Scientist: The target is a DNA-binding transcriptional regulator of the AcrR family, from Actinomycetes.
Target sequence: MSAVKSRREQYSDATRAALIDAATKRFATDGFTATGLEDIATDIQATRGAVYHHFSNKKALFEAVLHELESESTKRVEAAYTAAADPWSGAIAALDAYLDFCLDPVYSRVAWREGPIALGWASWLALEQEHAYGVIETILRALVDRGLLGPVPLATTTRVIFSVIGAAGVGLAEADAAEQPRLRAEYGEVMLRMITGLRPG
Starting minibinder sequence: MTADEAYQVASDSGRAAIFHLVFGLYRAARAARGEEDDDSEETKEFLAQLADILRTSDSDDEALARGLRLLREFTS

A model of the two together, with the target as the first chain:
């Protein structure tokens, strides 16, 4: 099996990546509804046909944009977890990395404000769960296995934590920019106290 | 009422974060019982009542308190 992609595959991958990058900027600036595929094509000097070659419609392109942003969120959270000196410090660092990324204007606008508009609530939530559940569950399991948390029903706890961190993401996206530093600090403190409450006796 | 319709009411009222939390916890409670169908008549009724709470409450604190009470009633 070849380890090197063909020249045609490299051009196609680059075009797809360029479309996603251009779409990300447009969705973050103009929102899903106001953004047209023709505008995105023009931004990268491509035809509408080139866009439709990669994405059947605007919603499909938005899904790809959101998947890339959530993959970046996951990468940041996992890196923060792994870089910490121990699993408890890692869980706290992971939470901080998540909340800090929620303050990124592009991520906040696209994931937490535009997502439900573009995909509908149920499809948006399923995409968010696809990216978040594994990470949350992996960290929780590591803490329980090491006696740093008491035994908890892992699946239920993961769902509850997902709901709480998602509310923070939406809440930060709804907040005025002037209030975001205060709210980020409040969410961080409340969530730390909640997780600490799950520690053994 | 569908989740999309209820979300729109929440968003228009500036309470999308409360909707995400309360409906998220409702779905978690249903999943713990093996009930993962968002299209059930119970869920449609929960969503209708939650949307009304989010639209009609005088403050975010009131909306949250009423929403959590509704959650407890439906998951008791």
């Amino acid at each position: 099996m070849s380890a090197v992609k063909s020249r045609r595959e490299q051009y196609s991958d680059a075009t797809r990546a360029a479309l996603i990058d251009a779409a990300t900027k447009r969705f973050a600036t103009d929102g899903f509804t106001a953004t047209g595929l023709e505008d995105i094509a023009t931004d990268i000097q491509a035809t509408r046909g080139a866009v439709y070659h990669h994405f059947s419609n605007k919603k499909a392109l938005f899904e790809a944009v959101l998947h890339e942003l959530e993959s970046e969120s996951t990468k940041r959270v996992e890196a923060a977890y792994t870089a910490a000196a121990d699993p408890w410090s890692g869980a706290i660092a992971a939470l901080d990395a998540y909340l800090d990324f929620c303050l990124d204007p592009v991520y906040s606008r696209v994931a937490w404000r535009e997502g439900p508009i573009a995909l509908g609530w149920a499809s948006w939530l399923a995409l968010e769960q696809e990216h978040a559940y594994g990470v949350i569950e992996t960290i929780l399991r590591a803490l329980v296995d090491r006696g740093l948390l008491g035994p908890v029903p892992l699946a239920t706890t993961t769902r509850v934590i997902f709901s709480v961190i998602g509310a923070a993401g939406v809440g930060l996206a709804e907040a005025d920019a002037a209030e975001q530093p205060r709210l980020r600090a409040e969410y961080g403190e409340v969530m730390l106290r909640m997780i600490t409450g799950l520690r053994p006796g | 009422m569908t989740a999309d319709e209820a979300y729109q009411v929440a968003s228009d009222s500036g309470r999308a974060a409360i909707f995400h939390l309360v409906f998220g916890l409702y779905r978690a409670a249903r999943a713990a019982r093996g009930e993962e169908d968002d299209d059930s008549e119970e869920t449609k009724e929960f969503l209708a009542q939650l949307a009304d709470i989010l639209r009609t409450s005088d403050s975010d604190d009131e909306a949250l308190a009423r929403g959590l009470r509704l959650l407890r009633e439906f998951t008791s």
Structures, contacts and binding changes here all come from computer models that score predicted interfaces; none of them is a laboratory measurement. The first step is L to Y at position 25, in the binder's helix 2. How does it fare against the starting design, our first template?

Colleague: It ranks worse, so L25 stays. In the template, L25 packs against the target's V160. Y25 has no lasting contact with the target, and the neighbouring G24 loses the hydrogen bond from its backbone to target S163. R15 gains a backbone hydrogen bond to target E174, which evidently doesn't compensate. Probably the larger, more polar Y suits this greasy contact less well than L.

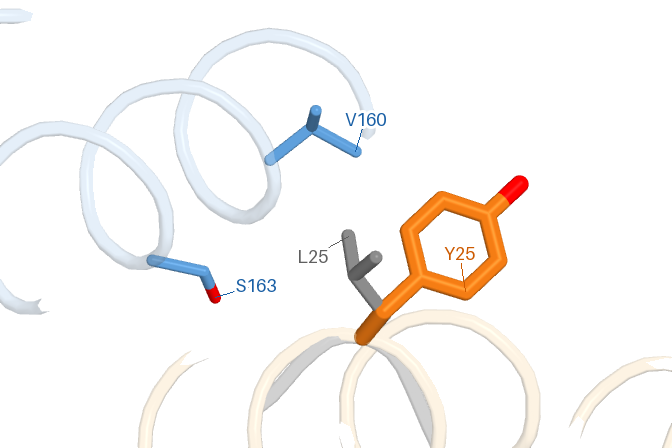
Close-up of L to Y at position 25, with the old side chain in gray, the new one in orange, and target residues V160 and S163 in blue. Here and below, any dashes link polar atoms that lie close in one sampled model; a bond that most other predictions lack is treated as absent in the text.

Scientist: The next step makes two changes in helix 2: H to M at position 20 and A to R at position 31. What happens?

Colleague: Together they are expected to enhance affinity by a large margin, and both enter the template. H20 already touches target residues W121, W124, S163, G166, A167 and V170. M20 keeps most of those and adds F162, while losing S163. A31 rests on target R159, and R31 still does, though with like charges close together. The binder's E36 also loses its salt bridge with R159. M is less polar than H, which may suit this largely hydrophobic pocket, but the step can't tell us how much each change contributes.

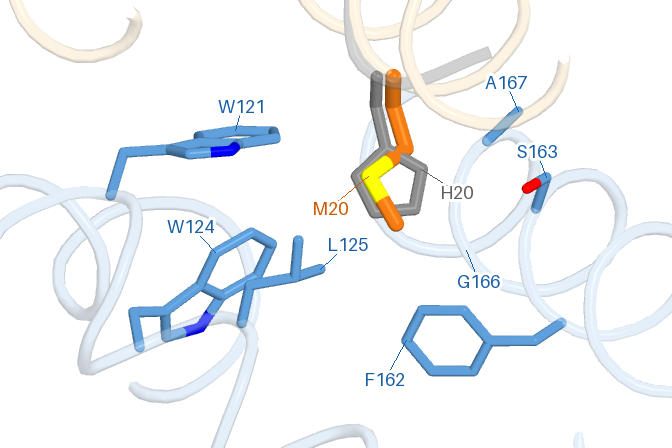
Close-up of H to M at position 20, with target residues W121, W124, L125, F162, S163, G166 and A167.

Scientist: Now A to E at position 16, also in helix 2. In the template, the backbone of A16 hydrogen-bonds to target E174. Does that survive?

Colleague: No, and computed binding goes down sharply, so A16 is kept. E16 lies against E174 with like charges close together. The backbone hydrogen bonds from R15 and A17 to E174 disappear too, and M20 loses its contact with V170. D4 gains a side-chain hydrogen bond to the backbone of target A122, but the ranking still falls. A plausible reading is that a side chain much bigger than A disturbs this closely packed stretch.

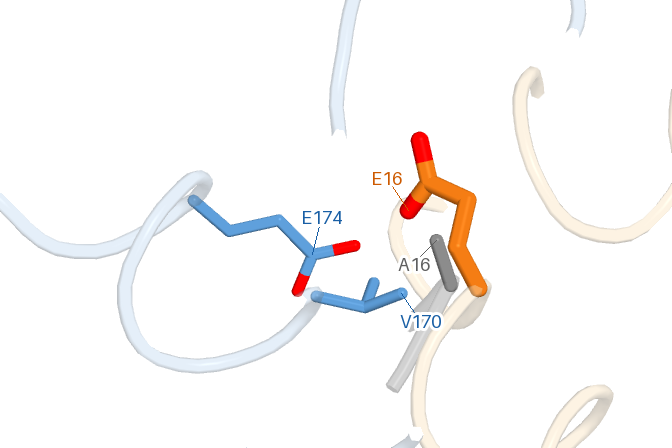
Close-up of A to E at position 16, with target residues V170 and E174.

Scientist: Further along helix 2, the step is R to I at position 27. What does losing the charge do?

Colleague: Very little: computed binding stays about level, and the template keeps R27. That residue packs against target L125, whereas I27 makes no lasting contact. D4 in helix 1 also stops touching target G120. Since those losses leave the ranking almost unmoved, the R27 contact probably contributes little.

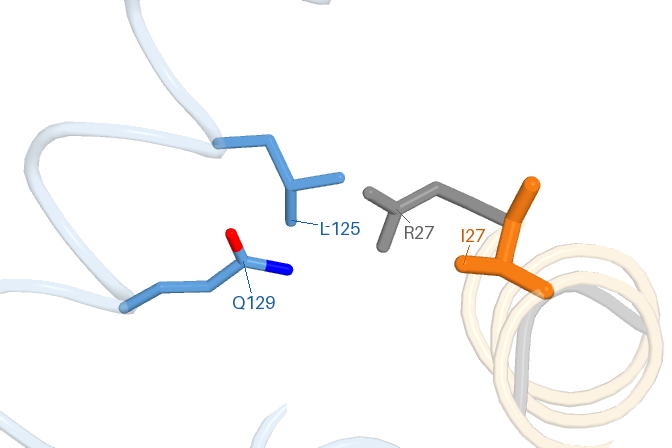
Close-up of R to I at position 27, with target residues L125 and Q129.

Scientist: Over to helix 1, with Y to H at position 7. Y7 packs on target residues P116 and W121. Can H stand in for it?

Colleague: It is predicted to bind far worse, and Y7 remains. The model gives no trustworthy placement for the H7 version, so its contacts can't be read in detail. H is smaller and more polar than Y, which probably makes it a poorer partner for P116 and W121.

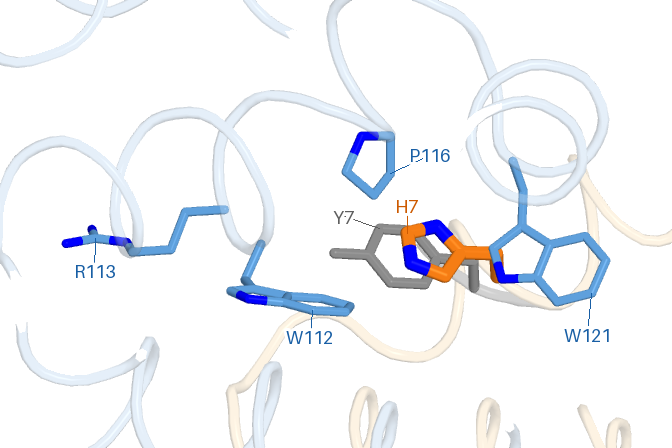
Close-up of Y to H at position 7, with target residues W112, R113, P116 and W121.

Scientist: Still in helix 1, take S to R at position 11. S11 has no lasting contact with the target. What does R find there?

Colleague: It ranks better, and R11 joins the template. Its side chain hydrogen-bonds to the backbone of target R113 and packs against I117. There is a cost, since R11 and R113 carry like charges close together, and D4 loses its contact with G120. The likely gain is reach: R is long enough to make contacts that S does not.

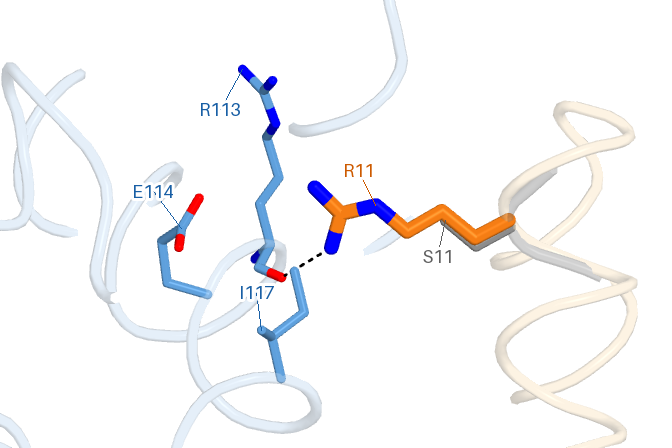
Close-up of S to R at position 11, with target residues R113, E114 and I117.

Scientist: The next step puts a large side chain where there was none: G to Y at position 24, in helix 2. How does that turn out?

Colleague: It is expected to reduce affinity greatly, so G24 stays. Y24 does pick up contacts, packing on target residues L125, R159, F162 and S163 and hydrogen-bonding to Q129. In exchange, the backbone hydrogen bond from G24 to S163 is gone, as is the one from A17 to E174, and M20 loses F162 and V170. The bulk of Y probably costs more at its neighbours than its own contacts return.

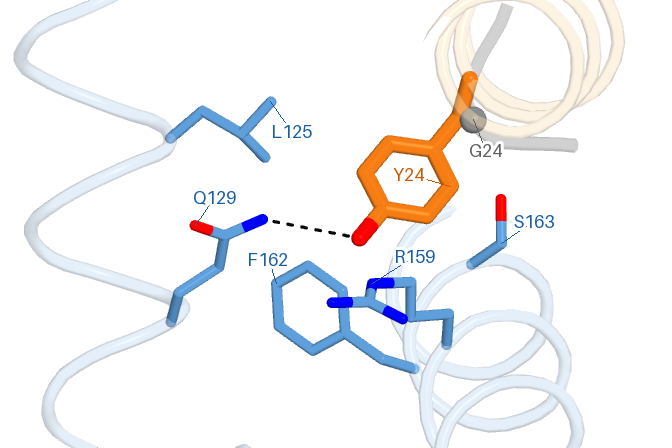
Close-up of G to Y at position 24, with target residues L125, Q129, R159, F162 and S163.

Scientist: A gentler change, then: A to S at position 17 in helix 2. A17 packs on V170, and its backbone hydrogen-bonds to E174. What does the hydroxyl add?

Colleague: One contact, but no real change in computed binding, so A17 is retained. S17 keeps both of the existing interactions, and its side chain also hydrogen-bonds to the backbone of target A167. S is nearly as small as A, which may be why it is tolerated.

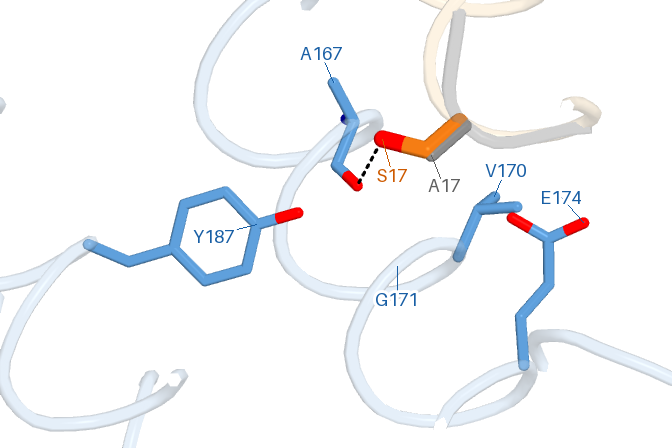
Close-up of A to S at position 17, with target residues A167, V170, G171, E174 and Y187.

Scientist: This step pairs L to F at position 21, in helix 2, with A to D at position 48, in helix 3. Where does it land against the template?

Colleague: Far lower in the ranking, and neither change is kept. The contacts don't explain it. F21 packs on target V164 just as L21 does, position 48 has no lasting contact before or after, and D4 even gains G120 and W121. Nor can the drop be assigned to one change, because the two were made together.

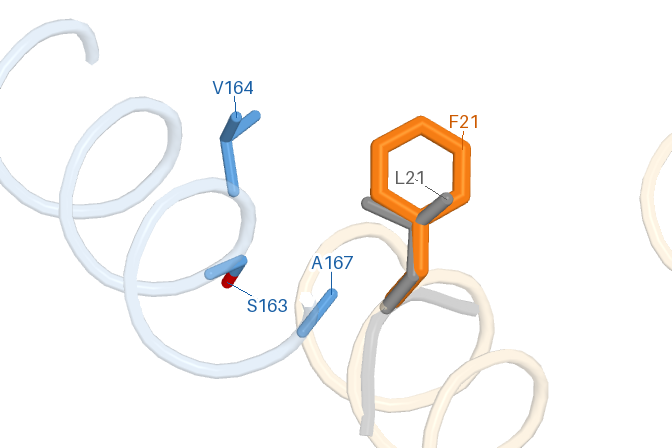
Close-up of L to F at position 21, with target residues S163, V164 and A167.

Scientist: Position 21 again, this time alone: L to E. What does a negative charge do there?

Colleague: Computed binding goes down by a large amount, and L21 stays in the template. L21 packs on V164, but the pose predicted with E21 is too uncertain to interpret contact by contact. The simplest inference is that a charged side chain is a poor match for hydrophobic V164.

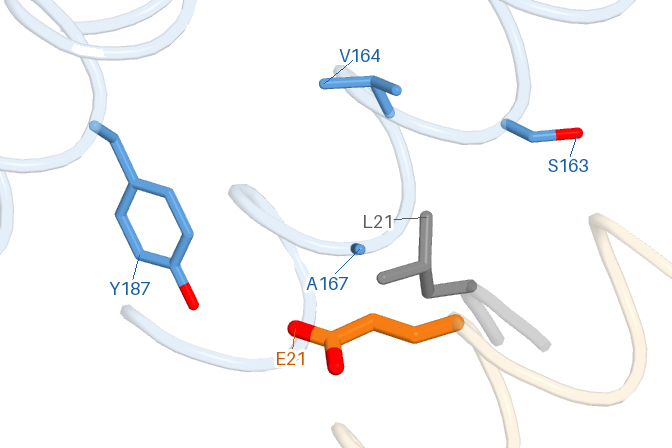
Close-up of L to E at position 21, with target residues S163, V164, A167 and Y187.

Scientist: Two positions earlier, F19 packs on target W121. The step is F to Y at position 19. Does the extra hydroxyl matter?

Colleague: Hardly; the two rank about the same, and the template keeps F19. Y19 still packs on W121. Both side chains are aromatic and similar in size, which probably explains the even result.

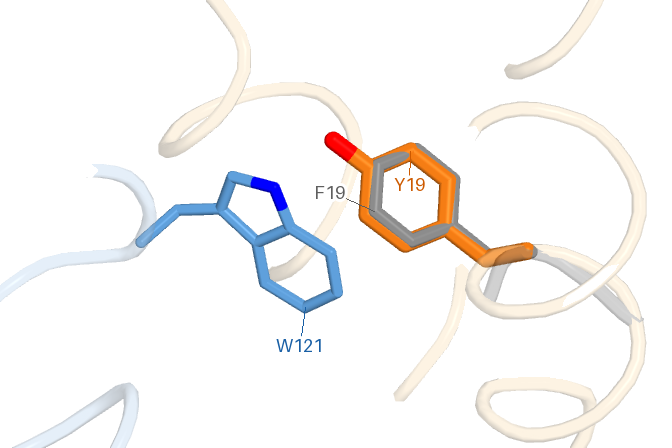
Close-up of F to Y at position 19, with target residue W121.

Scientist: Near the end of helix 2, A32 only grazes target T156. The step is A to I at position 32. Is a fuller contact worth having?

Colleague: Not by this prediction: it is predicted to bind far worse, and A32 remains. I32 does pack on T156, and D4 regains G120, but A28 loses its contact with target R159. The added bulk may be unwelcome here, although one lost contact hardly accounts for so large a drop.

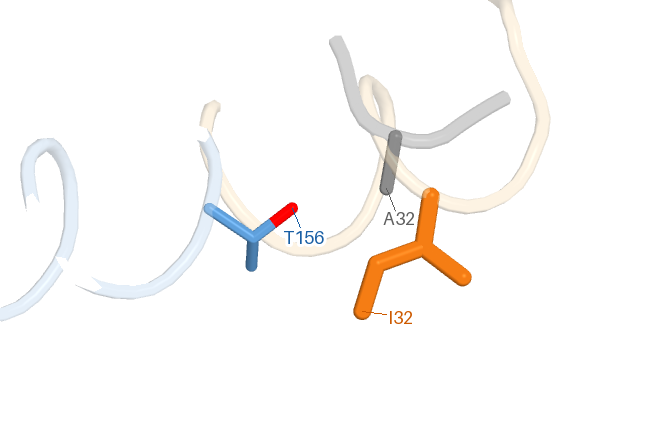
Close-up of A to I at position 32, with target residue T156.

Scientist: Another pair: Y to W at position 7 in helix 1, and R to H at position 15 in helix 2. What is the combined effect?

Colleague: Computed binding is about unchanged, so Y7 and R15 both stay. W7 keeps P116 and W121 and adds V170. R15 has only a marginal contact with E174, and H15 has no lasting one. Around them, R11 trades its I117 packing for a salt bridge with E174, D4 gains W121, A16 loses its backbone hydrogen bond to E174, and A17 loses V170. Gains and losses may balance, but the pair doesn't show what either change does alone.

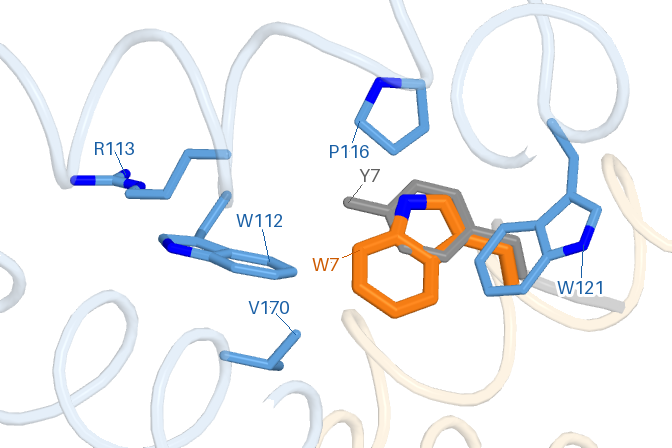
Close-up of Y to W at position 7, with target residues W112, R113, P116, W121 and V170.

Scientist: Back to position 20, where the template now has M. The step is M to F. How does an aromatic ring compare?

Colleague: It is expected to enhance affinity, and F20 replaces M20 in the template. M20 touches W121, W124, F162, G166, A167 and V170. F20 keeps all six and adds W112, L125 and S163, while D4 regains G120. A bulky aromatic side chain probably fills this mostly hydrophobic pocket more completely.

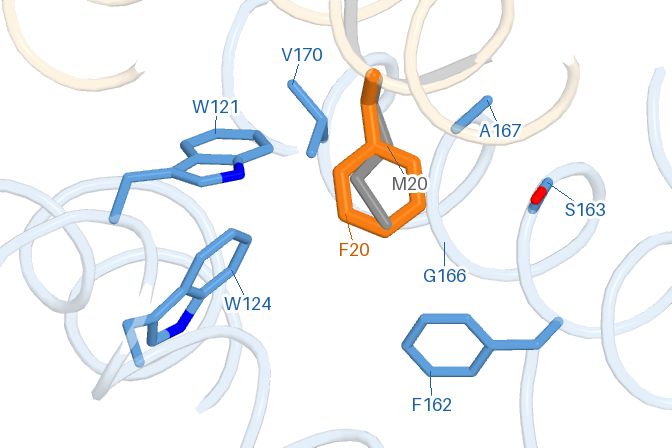
Close-up of M to F at position 20, with target residues W121, W124, F162, S163, G166, A167 and V170.

Scientist: E at position 16 put like charges together. Now the step is A to K there, opposite in charge to target E174. Does that rescue the position?

Colleague: No, it ranks far worse, and A16 stays. K16 does form a salt bridge with E174 and packs on it, but the backbone hydrogen bonds to E174 from positions 15, 16 and 17 are all lost. Since E and K both fail here, size looks a likelier culprit than the sign of the charge.

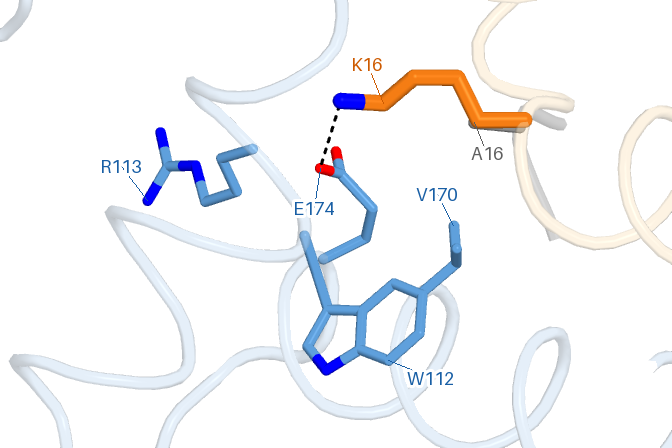
Close-up of A to K at position 16, with target residues W112, R113, V170 and E174.

Scientist: One step combines D to S at position 4, in helix 1, with A to R at position 16. D4 packs on G120, and its side chain hydrogen-bonds to the backbone of W121. What is the result?

Colleague: Computed binding falls steeply, and the template keeps D4 and A16. S4 only grazes W121. R16 forms a salt bridge with E174, packs on E174 and R113, and keeps its own backbone hydrogen bond to E174, but it also sits near the like charge of R113. The backbone hydrogen bonds from R15 and A17 vanish again. That fits a dislike of bulk at position 16, though losing D4 may contribute, and the step can't separate them.

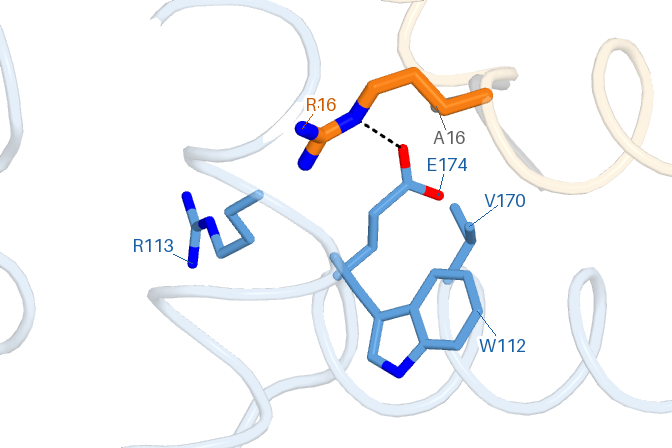
Close-up of A to R at position 16, with target residues W112, R113, V170 and E174.

Scientist: R to I at position 27 comes round again, now on a template with R11 and F20. Is the answer any different?

Colleague: It is the same: no meaningful shift in predicted affinity, and R27 stays. The L125 contact goes once more, with nothing lasting in its place. Position 27 again looks tolerant.

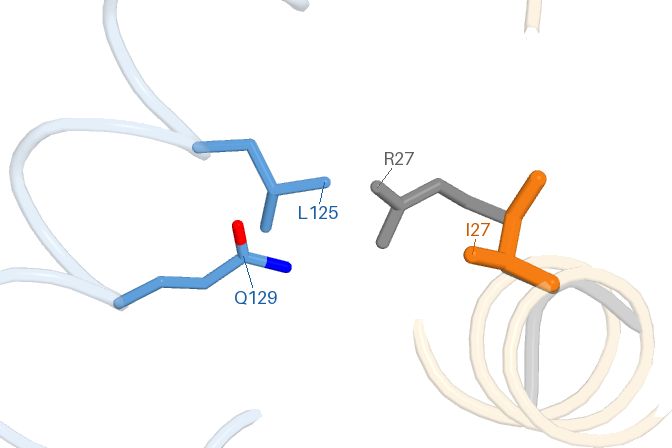
Close-up of R to I at position 27, in the template with R11 and F20, with target residues L125 and Q129.

Scientist: And F to L at position 20, which stays hydrophobic but gives up the ring?

Colleague: It is predicted to bind far worse, so F20 holds its place. L20 packs only on W124 and V170, where F20 reaches nine target residues. The backbone hydrogen bonds from R15 and A17 to E174 are lost as well, while D4 gains W121. L is smaller and has no ring, so it probably fills the pocket poorly.

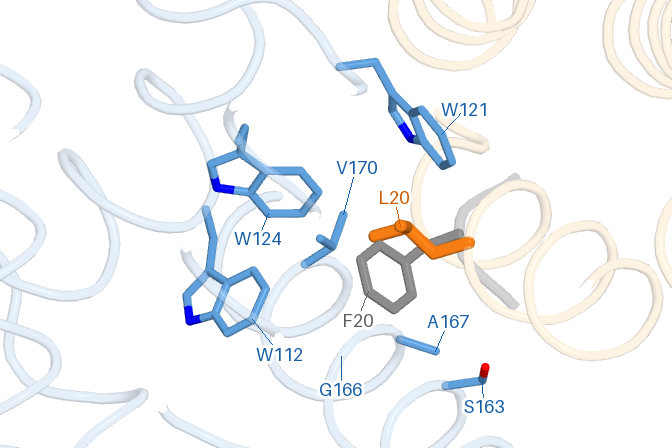
Close-up of F to L at position 20, with target residues W112, W121, W124, S163, G166, A167 and V170.

Scientist: So which design ends up best, and how does it differ from the start?

Colleague: The template with R11, F20 and R31, which is predicted to bind far better than the starting design.
Final sequence: MTADEAYQVARDSGRAAIFFLVFGLYRAARRARGEEDDDSEETKEFLAQLADILRTSDSDDEALARGLRLLREFTS

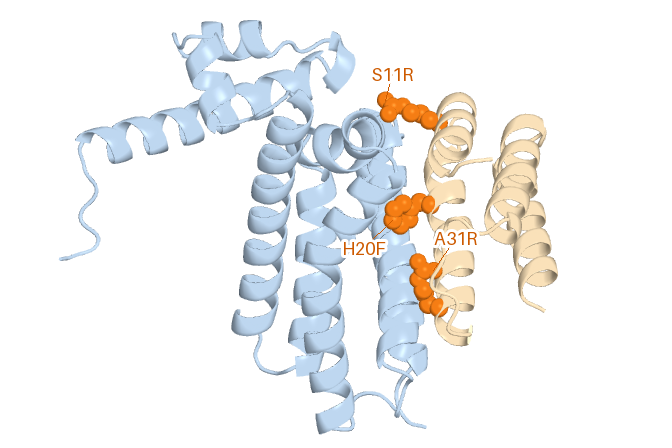
The whole final complex, with the target in pale blue, the binder in pale orange, and the side chains that differ from the start as orange spheres.

Scientist: What does this target want from a binder, then?

Colleague: Above all, the predictions favor a large aromatic at position 20, facing the target's W121, W124, F162, G166, A167 and V170. F ranks above M there, and L falls well short. Around it, they favor aromatics against W121: Y at position 7, where H does badly and W holds level alongside a second change, and F or Y at position 19. L suits position 25 better than Y does. L also suits position 21, where E is strongly disfavored; F looks poor too, but was tried only together with a change at position 48.

Scientist: And where should a designer hold back?

Colleague: Where helix 2 needs small residues. The predictions favor A at position 16, G at 24 and A at 32, and at 17 either A or S will do. Larger side chains at 16, 24 and 32 rank far worse even when they gain contacts of their own, so a new salt bridge or hydrogen bond isn't enough if it disturbs its neighbours.

Scientist: What about the polar positions?

Colleague: R at position 11 is favored, with its hydrogen bond to the backbone of R113 and its packing on I117. Position 27 accepts R or I. R31 arrived together with M20, so its own value is unknown, and D4 was replaced only alongside R16, so its importance remains a reasonable guess.